The binder in this exercise covers a patch of helices and loops on a DUF2087 domain-containing protein from an unclassified Clostridium. The patch has a hydrophobic middle of leucine and isoleucine side chains, bordered by glutamates, arginines, asparagines and exposed backbone. The binder is a nanobody of 124 residues. Every structure and every effect on binding described here is computed by a predictive model, not measured.

Target sequence: MKNDYKVTEKERENVLRGCFRLEGGLKLKSFPVKEKKKIIVLEIIANEFNPSNTYSEKEINEIIKNISDDYVFIRRCLIEYGFLDRTRNGSDYWVKKR

Starting nanobody: QVQLVESGGGLVQAGDSLTLSCAASGRTSIIKAMGWFRQHPGKEREFVASIILNNGDTYYADSVKGRFTISRDDVKNMVYLQMNSLKPEDTAVYYCAAGLAGIVTSLTEVYDYWGQGTQVTVSS

Here is the predicted structure of the unmutated complex.
């Protein structure tokens, strides 16, 4: 699914400027409605995680809270779109290999 | 605060190689991406390359792809730019930049800290 999208640098820059506030760190202004833009937003957020780490749900929430107040929604999207994975009971999260 | 210091610039001939280094000091734990920009005489800064420190993802300007390589040393808080097959048009002041977001991009507003620059001159 996500591997079927070609993302140009111009498209990525448009999402960065339109959906994020960039000064002083990464802040999400608005979550887009178009699917390709959602994927770009989620990819940008996913890069805030270290692929060598395993995270608790609380740790994931704290990282996402720095980016967006709507952290439960963003966390669910990161799982749904395949950027993060977790155990069935939600005890551990990690960056899904691409 | 974060301080960035570039080194490794100099005068070389076309076809030569050169390695630039960028040392980060201060509160380096907040840095999530680093990159290189360059400024030709009389022109605005242009993007060269960047790397996300957490995962090693890189991004290159088309004009340097295949010739330049960005890399990192997390232990030393260093980022390097290996420049091969240098051309006279690579002559510029090269700036190290660091950002608080884990993004590889040519957008300068993502980079919150900048070095003072190091001169690279490539003669014919």
């Amino acid at each position: 699914m996500k591997n079927d999208y070609k993302v140009t640098e111009k498209e990525r820059e448009n999402v960065l400027r339109g959906c994020f506030r960039l000064e002083g760190g990464l802040k999400l202004k608005s979550f887009p409605v178009k699917e390709k833009k959602k994927i770009i937003v989620l990819e940008i957020i996913a890069n805030e995680f270290n692929p060598s780490n395993t995270y608790s749900e609380k740790e994931i929430n704290e990282i996402i809270k720095n980016i967006s107040d709507d952290y439960v929604f963003i966390r669910r999207c990161l799982i749904e779109y395949g950027f993060l994975d977790r155990t069935r009971n939600g005890s551990d999260y990690w960056v899904k290999k691409r | 605060q974060v301080q960035l210091v570039e080194s490794g610039g100099g005068l070389v001939q076309a076809g030569d190689s050169l390695t630039l280094s960028c040392a980060a000091s201060g509160r380096t734990s907040i840095i999530k991406a680093m990159g290189w920009f360059r400024q030709h005489p009389g022109k605005e800064r242009e993007f060269v390359a960047s790397i996300i420190l957490n995962n090693g993802d890189t991004y290159y300007a088309d004009s340097v792809k295949g010739r330049f390589t960005i890399s990192r040393d997390d232990v030393k808080n260093m980022v390097y730019l290996q420049m091969n097959s240098l051309k006279p048009e690579d002559t510029a002041v090269y700036y190290c930049a660091a950002g608080l977001a884990g993004i590889v991009t040519s957008l300068t507003e993502v980079y919150d800290y900048w070095g003072q620059g190091t001169q690279v001159t490539v003669s014919s």

Numbering runs sequentially along each chain, without an antibody scheme. At the start, the nanobody's CDR2 loop meets target residues Asn47, Glu48, Asn50 and Pro51, while Lys32 in CDR1 forms a salt bridge with target Glu48. CDR3 spreads over the rest of the patch, with Ile103 against target Leu16, Leu26 and Ile44. All mutations are in the nanobody, and each mutant is made from the best design so far and compared with it.

Would N54S, I103A and V104I together be a gain or a loss for binding?

Result: A large predicted loss. In CDR3, Ala103 still reaches target Leu16 but is too short for Leu26 and Ile44. In CDR2, Ser54 hydrogen bonds to the backbone of target Asn47, whereas Asn54 bonded to that of Glu48. Position 104 only grazes the target either way. The lost hydrophobic contact is a plausible cause, though the three mutations cannot be separated.

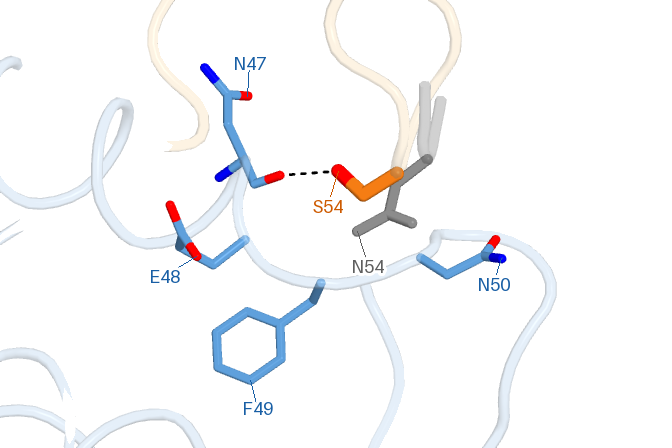
N54S beside target Asn47 to Asn50, with the old side chain gray, the new one orange and target residues blue. In every panel, a dashed line is a polar contact in that particular model; the discussion ignores those that don't recur across predictions.

Assuming the I103S, D112W mutant were built, would it beat the starting design?

Result: Probably not; it is predicted to fall far short. The model cannot place this mutant reliably, so its contacts are unknown. Both mutations lie in CDR3: a small polar serine replaces the isoleucine on the hydrophobic patch, and a bulky tryptophan replaces the aspartate that bonded to the backbone of target Gly24. Either could be responsible.

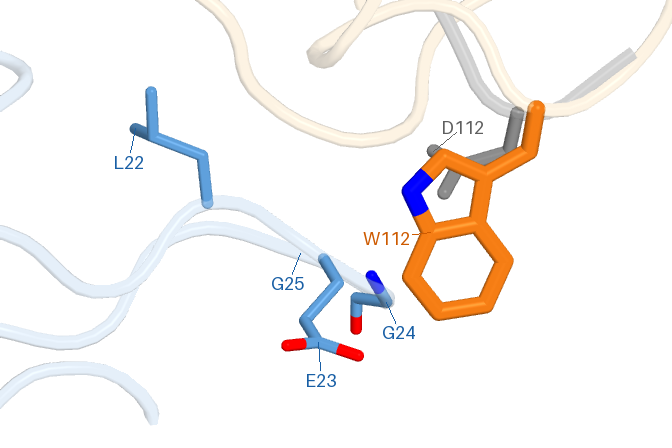
D112W, laid onto the earlier design's pose, near target Leu22 to Gly25.

What is the net effect on binding of A101L with V110F?

Result: A predicted net loss. Both CDR3 side chains grow. Leu101 rests on target Leu26 as alanine did, and Phe110 keeps target Leu22 while adding Leu16. Elsewhere, however, Asn54 loses its bond to the target backbone, and Asn55 and Leu100 slip away from target Pro51 and Gly24 respectively. The extra bulk may push the loops out of position.

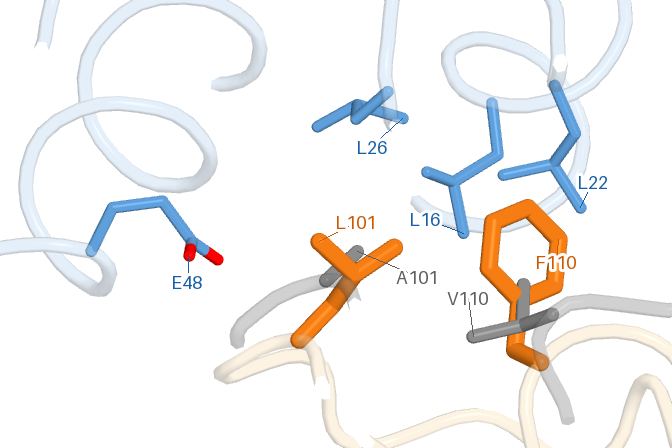
A101L and V110F with target Leu16, Leu22, Leu26 and Glu48.

What is the expected binding outcome of D57F with T105S?

Result: Probably improved binding, and both mutations are carried forward. The contacts do not explain this prediction. In CDR2, Asp57 brushed target Asn47, while Phe57 has no lasting partner. In CDR3, Ser105 gives up threonine's hydrogen bond to target Glu9, and several nearby hydrophobic contacts disappear too. Removing a negative charge near a glutamate-rich surface might help, but that is conjecture.

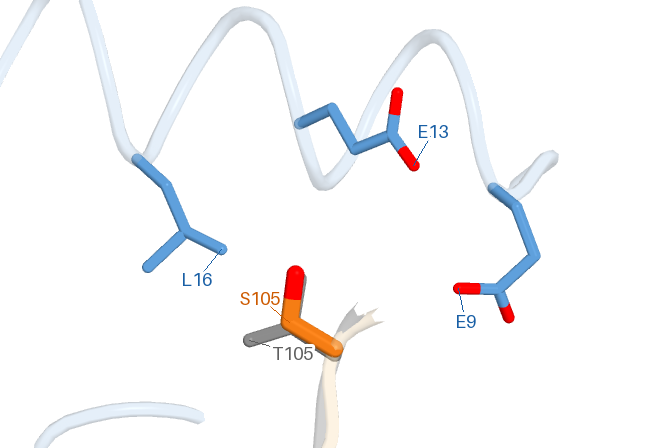
T105S near target Glu9, Glu13 and Leu16.

Is N54F with S105T likely to be harmful to binding?

Result: Yes, it is predicted to be harmful. Phe54 lies along target Glu48, Phe49, Asn50 and Pro51, but its ring cannot make asparagine's hydrogen bond to the backbone. The restored Thr105 only skims the target helix and does not recover its bond to Glu9. The mutant touches more of the target yet fares worse, and either mutation could be the reason.

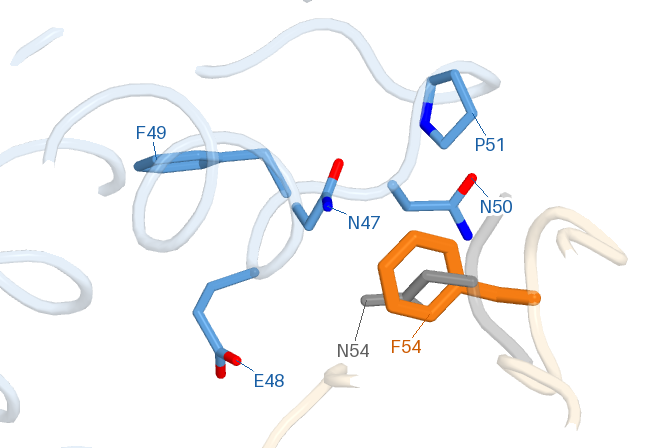
N54F alongside target Asn47 to Pro51.

Would A101V with I103Y help or hurt the interaction?

Result: Hurt, and badly, in the prediction. No dependable bound arrangement emerges. Before the change, Ala101 sat against target Leu26, and Ile103 against target Leu16 and Ile44. Both replacements are larger, and tyrosine also brings a polar hydroxyl, so this stretch of CDR3 may no longer fit.

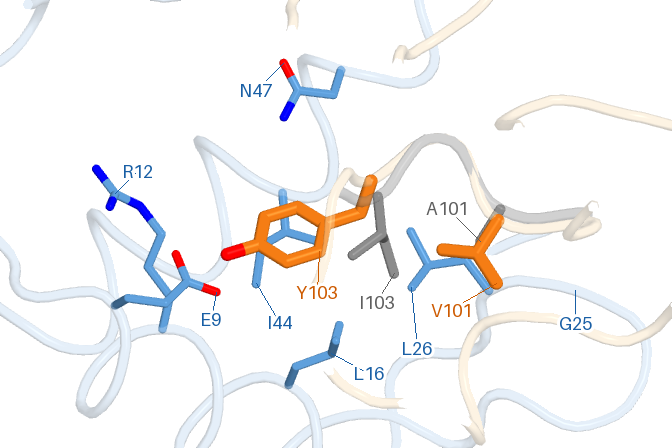
I103Y and A101V among target residues including Arg12, Leu16, Leu26 and Ile44.

Would N54F, L107Y and V110L together be a gain or a loss?

Result: A loss in predicted binding. Phe54 again trades a hydrogen bond for contact with the target loop. In CDR3, Tyr107 keeps leucine's partners, target Glu13 and Arg17, hydrogen bonds to both and extends to Leu16 and Leu22. Leu110 also reaches target Leu22, while Leu100 leaves target Gly24. These mostly richer contacts do not account for the outcome.

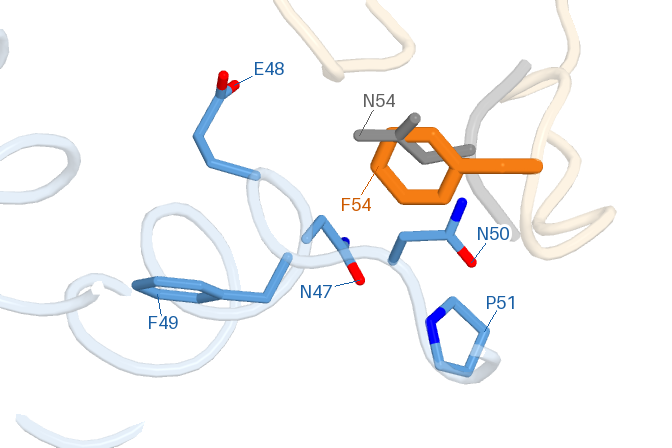
N54F with target Asn47, Glu48, Phe49, Asn50 and Pro51.

If the F57P, Y59W mutant were built, would it outdo the best design so far?

Result: Probably not; its computed binding is far poorer. Trp59 stays against target Glu9, as tyrosine did, and adds a hydrogen bond, while position 57 still has no stable contact. Their CDR2 neighbors Asn54 and Asn55, however, lose their bonds to target Glu48 and Asn47. Proline restricts the backbone and may distort the loop, although the larger tryptophan could also shift it.

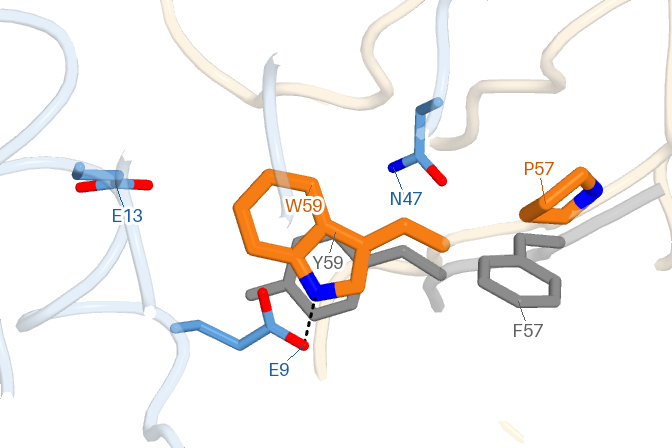
Y59W and F57P with target Glu9, Glu13 and Asn47.

What is the net effect when the best design so far receives L107Y alone?

Result: A net loss in modelled binding. Leu107 lay against target Glu13 and Arg17, whereas Tyr107 lies against Arg17 and Leu22. Nearby Glu109 loses its salt bridge with target Arg17. Here the effect belongs to a single mutation, and it suggests that a large aromatic ring suits this spot less well than a compact aliphatic chain.

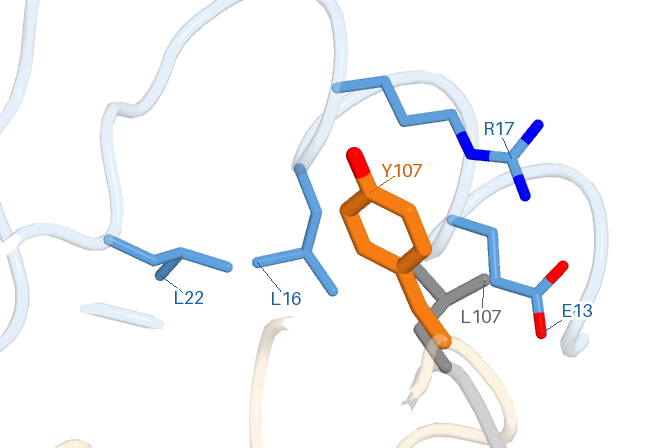
L107Y near target Glu13, Leu16, Arg17 and Leu22.

What binding outcome is expected from F57Y with S105V?

Result: Binding is expected to be greatly diminished. Tyr57, like phenylalanine, finds no regular partner, and Val105 settles on target Leu16, which serine only brushed. Nothing in these contacts explains so large a drop. Valine and threonine both branch close to the backbone, which may be awkward at position 105, but neither is tested alone.

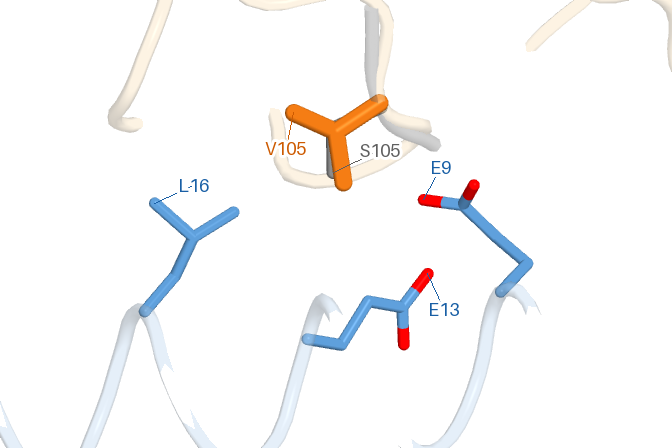
S105V beside target Glu9, Glu13 and Leu16.

Is I52N likely to harm binding?

Result: No, it is predicted to be beneficial, and it is carried forward. In CDR2, Ile52 simply leaned on target Asn47, whereas Asn52 hydrogen bonds to that residue's backbone. Neighboring Asn54 gains a bond to the same backbone and shifts its contact from target Asn50 to Glu48. An amide probably suits this polar edge because it can satisfy groups that a hydrocarbon only covers.

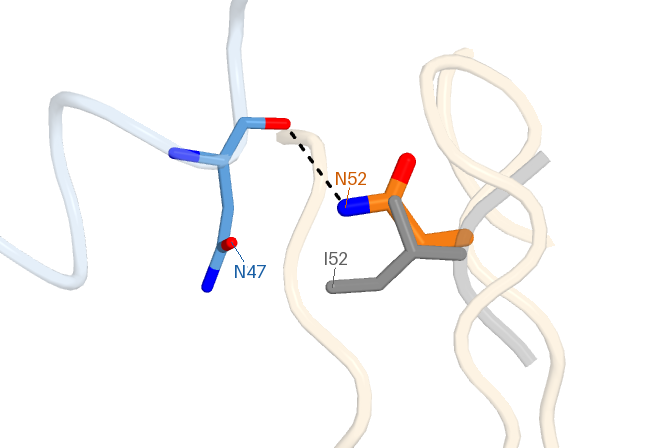
I52N next to target Asn47.

Would N54F, L107I and V110L together help or hurt?

Result: Help, according to the prediction, and all three are kept. Phe54 exchanges hydrogen bonds for contact across target Glu48, Phe49 and Asn50. Ile107 retains leucine's partners and adds target Leu22, and Leu110 rests on that same leucine, which valine scarcely reached.

N54F and V110L fared worse earlier in the company of Tyr107. This mutant differs in having Ile107 and also Asn52, whose bond to the target backbone may free position 54 from that job. Either difference could matter.

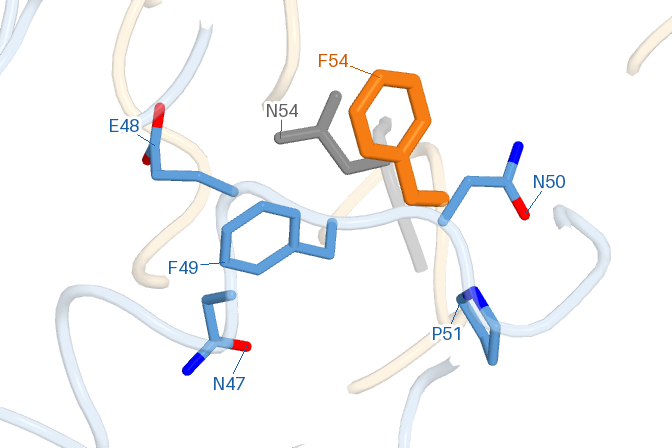
N54F and the target segment from Asn47 to Pro51.

Would E109Y with L110T be a gain or a loss for binding?

Result: A large computed loss. Tyr109 removes a negative charge that sat close to target Glu23, which might seem helpful, and both new CDR3 residues still touch target Leu22. Threonine is smaller and more polar than leucine, though, and may cover it poorly. The newly gained contacts of Leu100 with target Gly25 and Ile103 with target Arg12 also vanish. The share of each mutation is unknown.

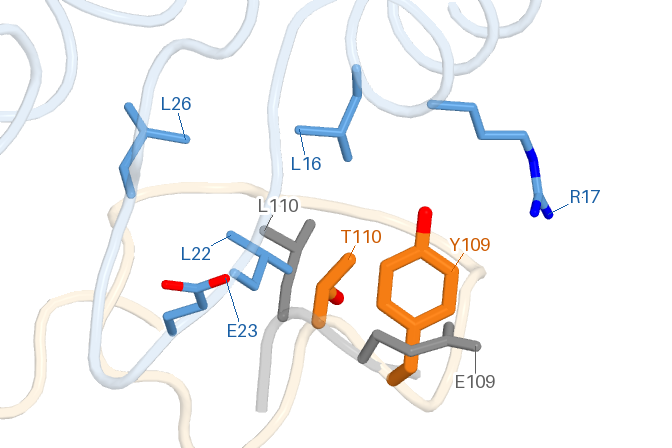
E109Y and L110T with target Leu16, Arg17, Leu22, Glu23 and Leu26.

Assuming the F54G, G102E mutant were built, would it beat the best design so far?

Result: Probably not; it is predicted to fall well short, with no trustworthy placement on the target. Gly54 lacks the ring that covered target Glu48 to Asn50. In CDR3, Gly102 bonded through its backbone to target Glu48, so a glutamate there would plausibly bring both crowding and charge repulsion.

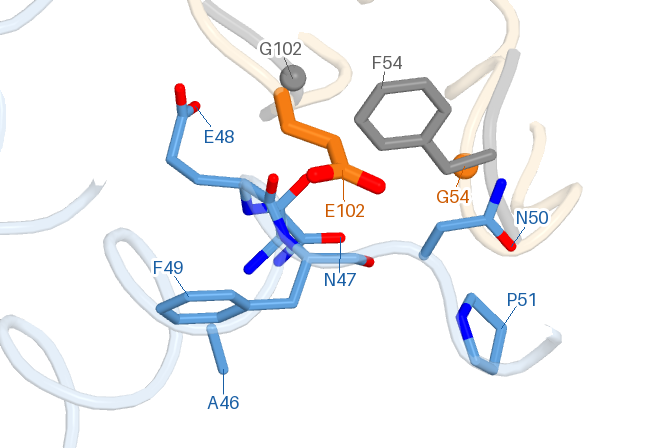
F54G and G102E, laid onto the earlier design's pose, near target Ala46 to Pro51.

What is the net effect of S105F on binding?

Result: Essentially no net effect is predicted, so Ser105 stays. Phenylalanine spreads over target Glu9, Arg12, Glu13 and Leu16, where serine made only glancing contact, and Tyr59 gains a bond to target Glu9. In exchange, Ile103 leaves target Arg12 and Ser106 loses its bond to target Glu13. There appears to be room for a ring, with gains and losses roughly cancelling.

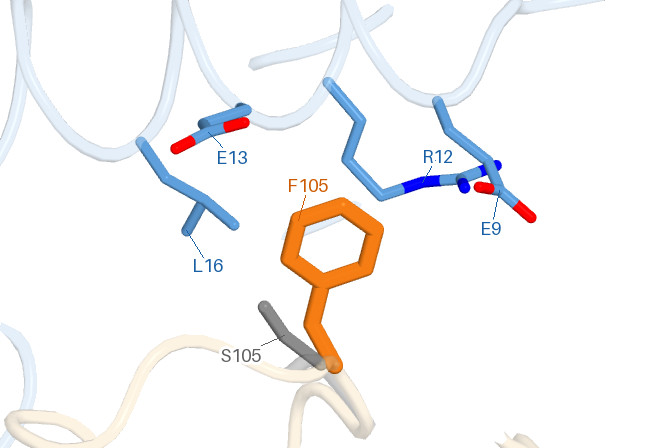
S105F with target Glu9, Arg12, Glu13 and Leu16.

What is the expected outcome of combining N52L, F54N and G102A?

Result: Much diminished binding is predicted. Leu52 cannot make asparagine's hydrogen bonds to target Asn47 and loses touch with the target. Asn54 makes only faint contact, and Asn55 lets go of target Asn47 and Pro51. Ala102 keeps the backbone bond to target Glu48, but its methyl group now meets target Asn47 and Glu48. The damage appears mainly in CDR2, though any of the three mutations could contribute.

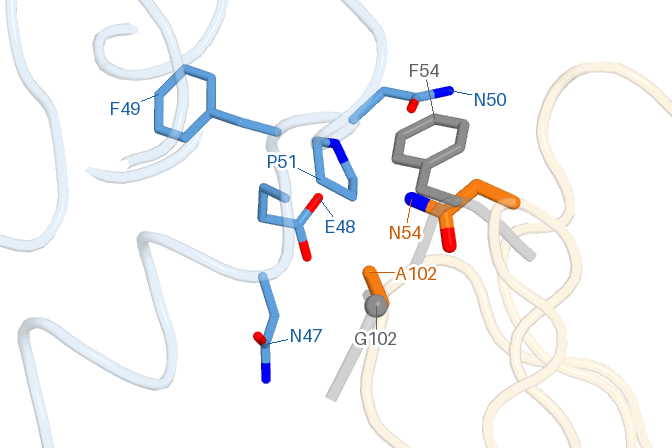
F54N and G102A beside target Asn47 to Pro51.

Is the combination of N52Y, I103V and E109T likely to be harmful?

Result: Yes, very harmful to predicted binding. Tyr52 keeps a bond to the backbone of target Asn47 but not to its side chain, and Asn55 loses its own bond there. The shorter Val103 holds target Leu16 while losing Arg12 and Ile44, and Thr109 hardly reaches target Leu22. Contacts thin at both the polar edge and the hydrophobic middle, so no one mutation can be blamed.

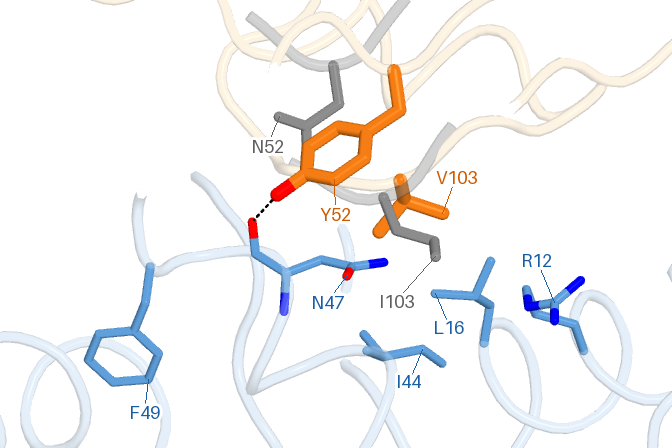
I103V and N52Y with target Arg12, Leu16, Ile44, Asn47 and Phe49.

The best design overall carries I52N, N54F, D57F, T105S, L107I and V110L. It is predicted to bind far better than the starting nanobody, and its interface is modelled with confidence.

Final nanobody: QVQLVESGGGLVQAGDSLTLSCAASGRTSIIKAMGWFRQHPGKEREFVASINLFNGFTYYADSVKGRFTISRDDVKNMVYLQMNSLKPEDTAVYYCAAGLAGIVSSITELYDYWGQGTQVTVSS

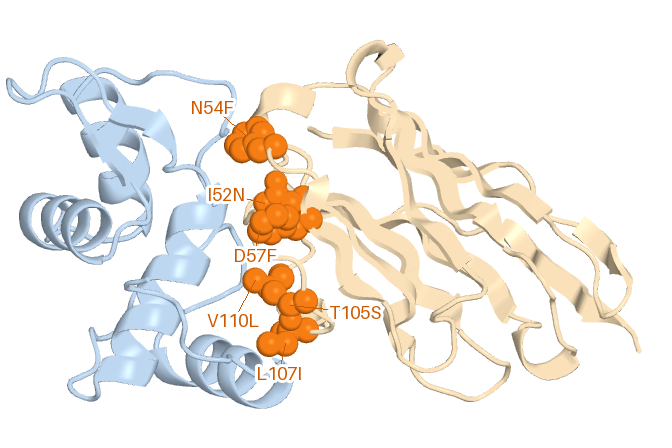
The whole final complex, with the target pale blue, the binder pale orange and side chains that differ from the start as orange spheres.

On the hydrophobic middle of this target, the predictions favor medium-sized aliphatic side chains from CDR3: Ile103 on target Leu16 and Ile44, Ile107 across target Leu16 and Leu22, and Leu110 on target Leu22. Every mutant that replaces Ile103 fares far worse, though each carries other mutations too. At the polar edge, they favor hydrogen bonds to target Asn47 from Asn55 and especially Asn52, the only improvement shown by a single mutation. Lys32 and the backbone of Gly102 hold target Glu48. Phe54 covers the adjoining loop, but is favored only in the company of Asn52, Ile107 and Leu110. Position 105 accepts serine or phenylalanine about equally.

The predictions argue directly against tyrosine at binder position 107. On the weaker evidence of combined mutations, they also argue against enlarging Ala101 or Gly102, placing proline at 57 or valine at 105, and making position 110 polar. Extra contact alone is a poor guide here, and the favored design pairs a close aliphatic fit in CDR3 with intact hydrogen bonds from CDR2 to target Asn47.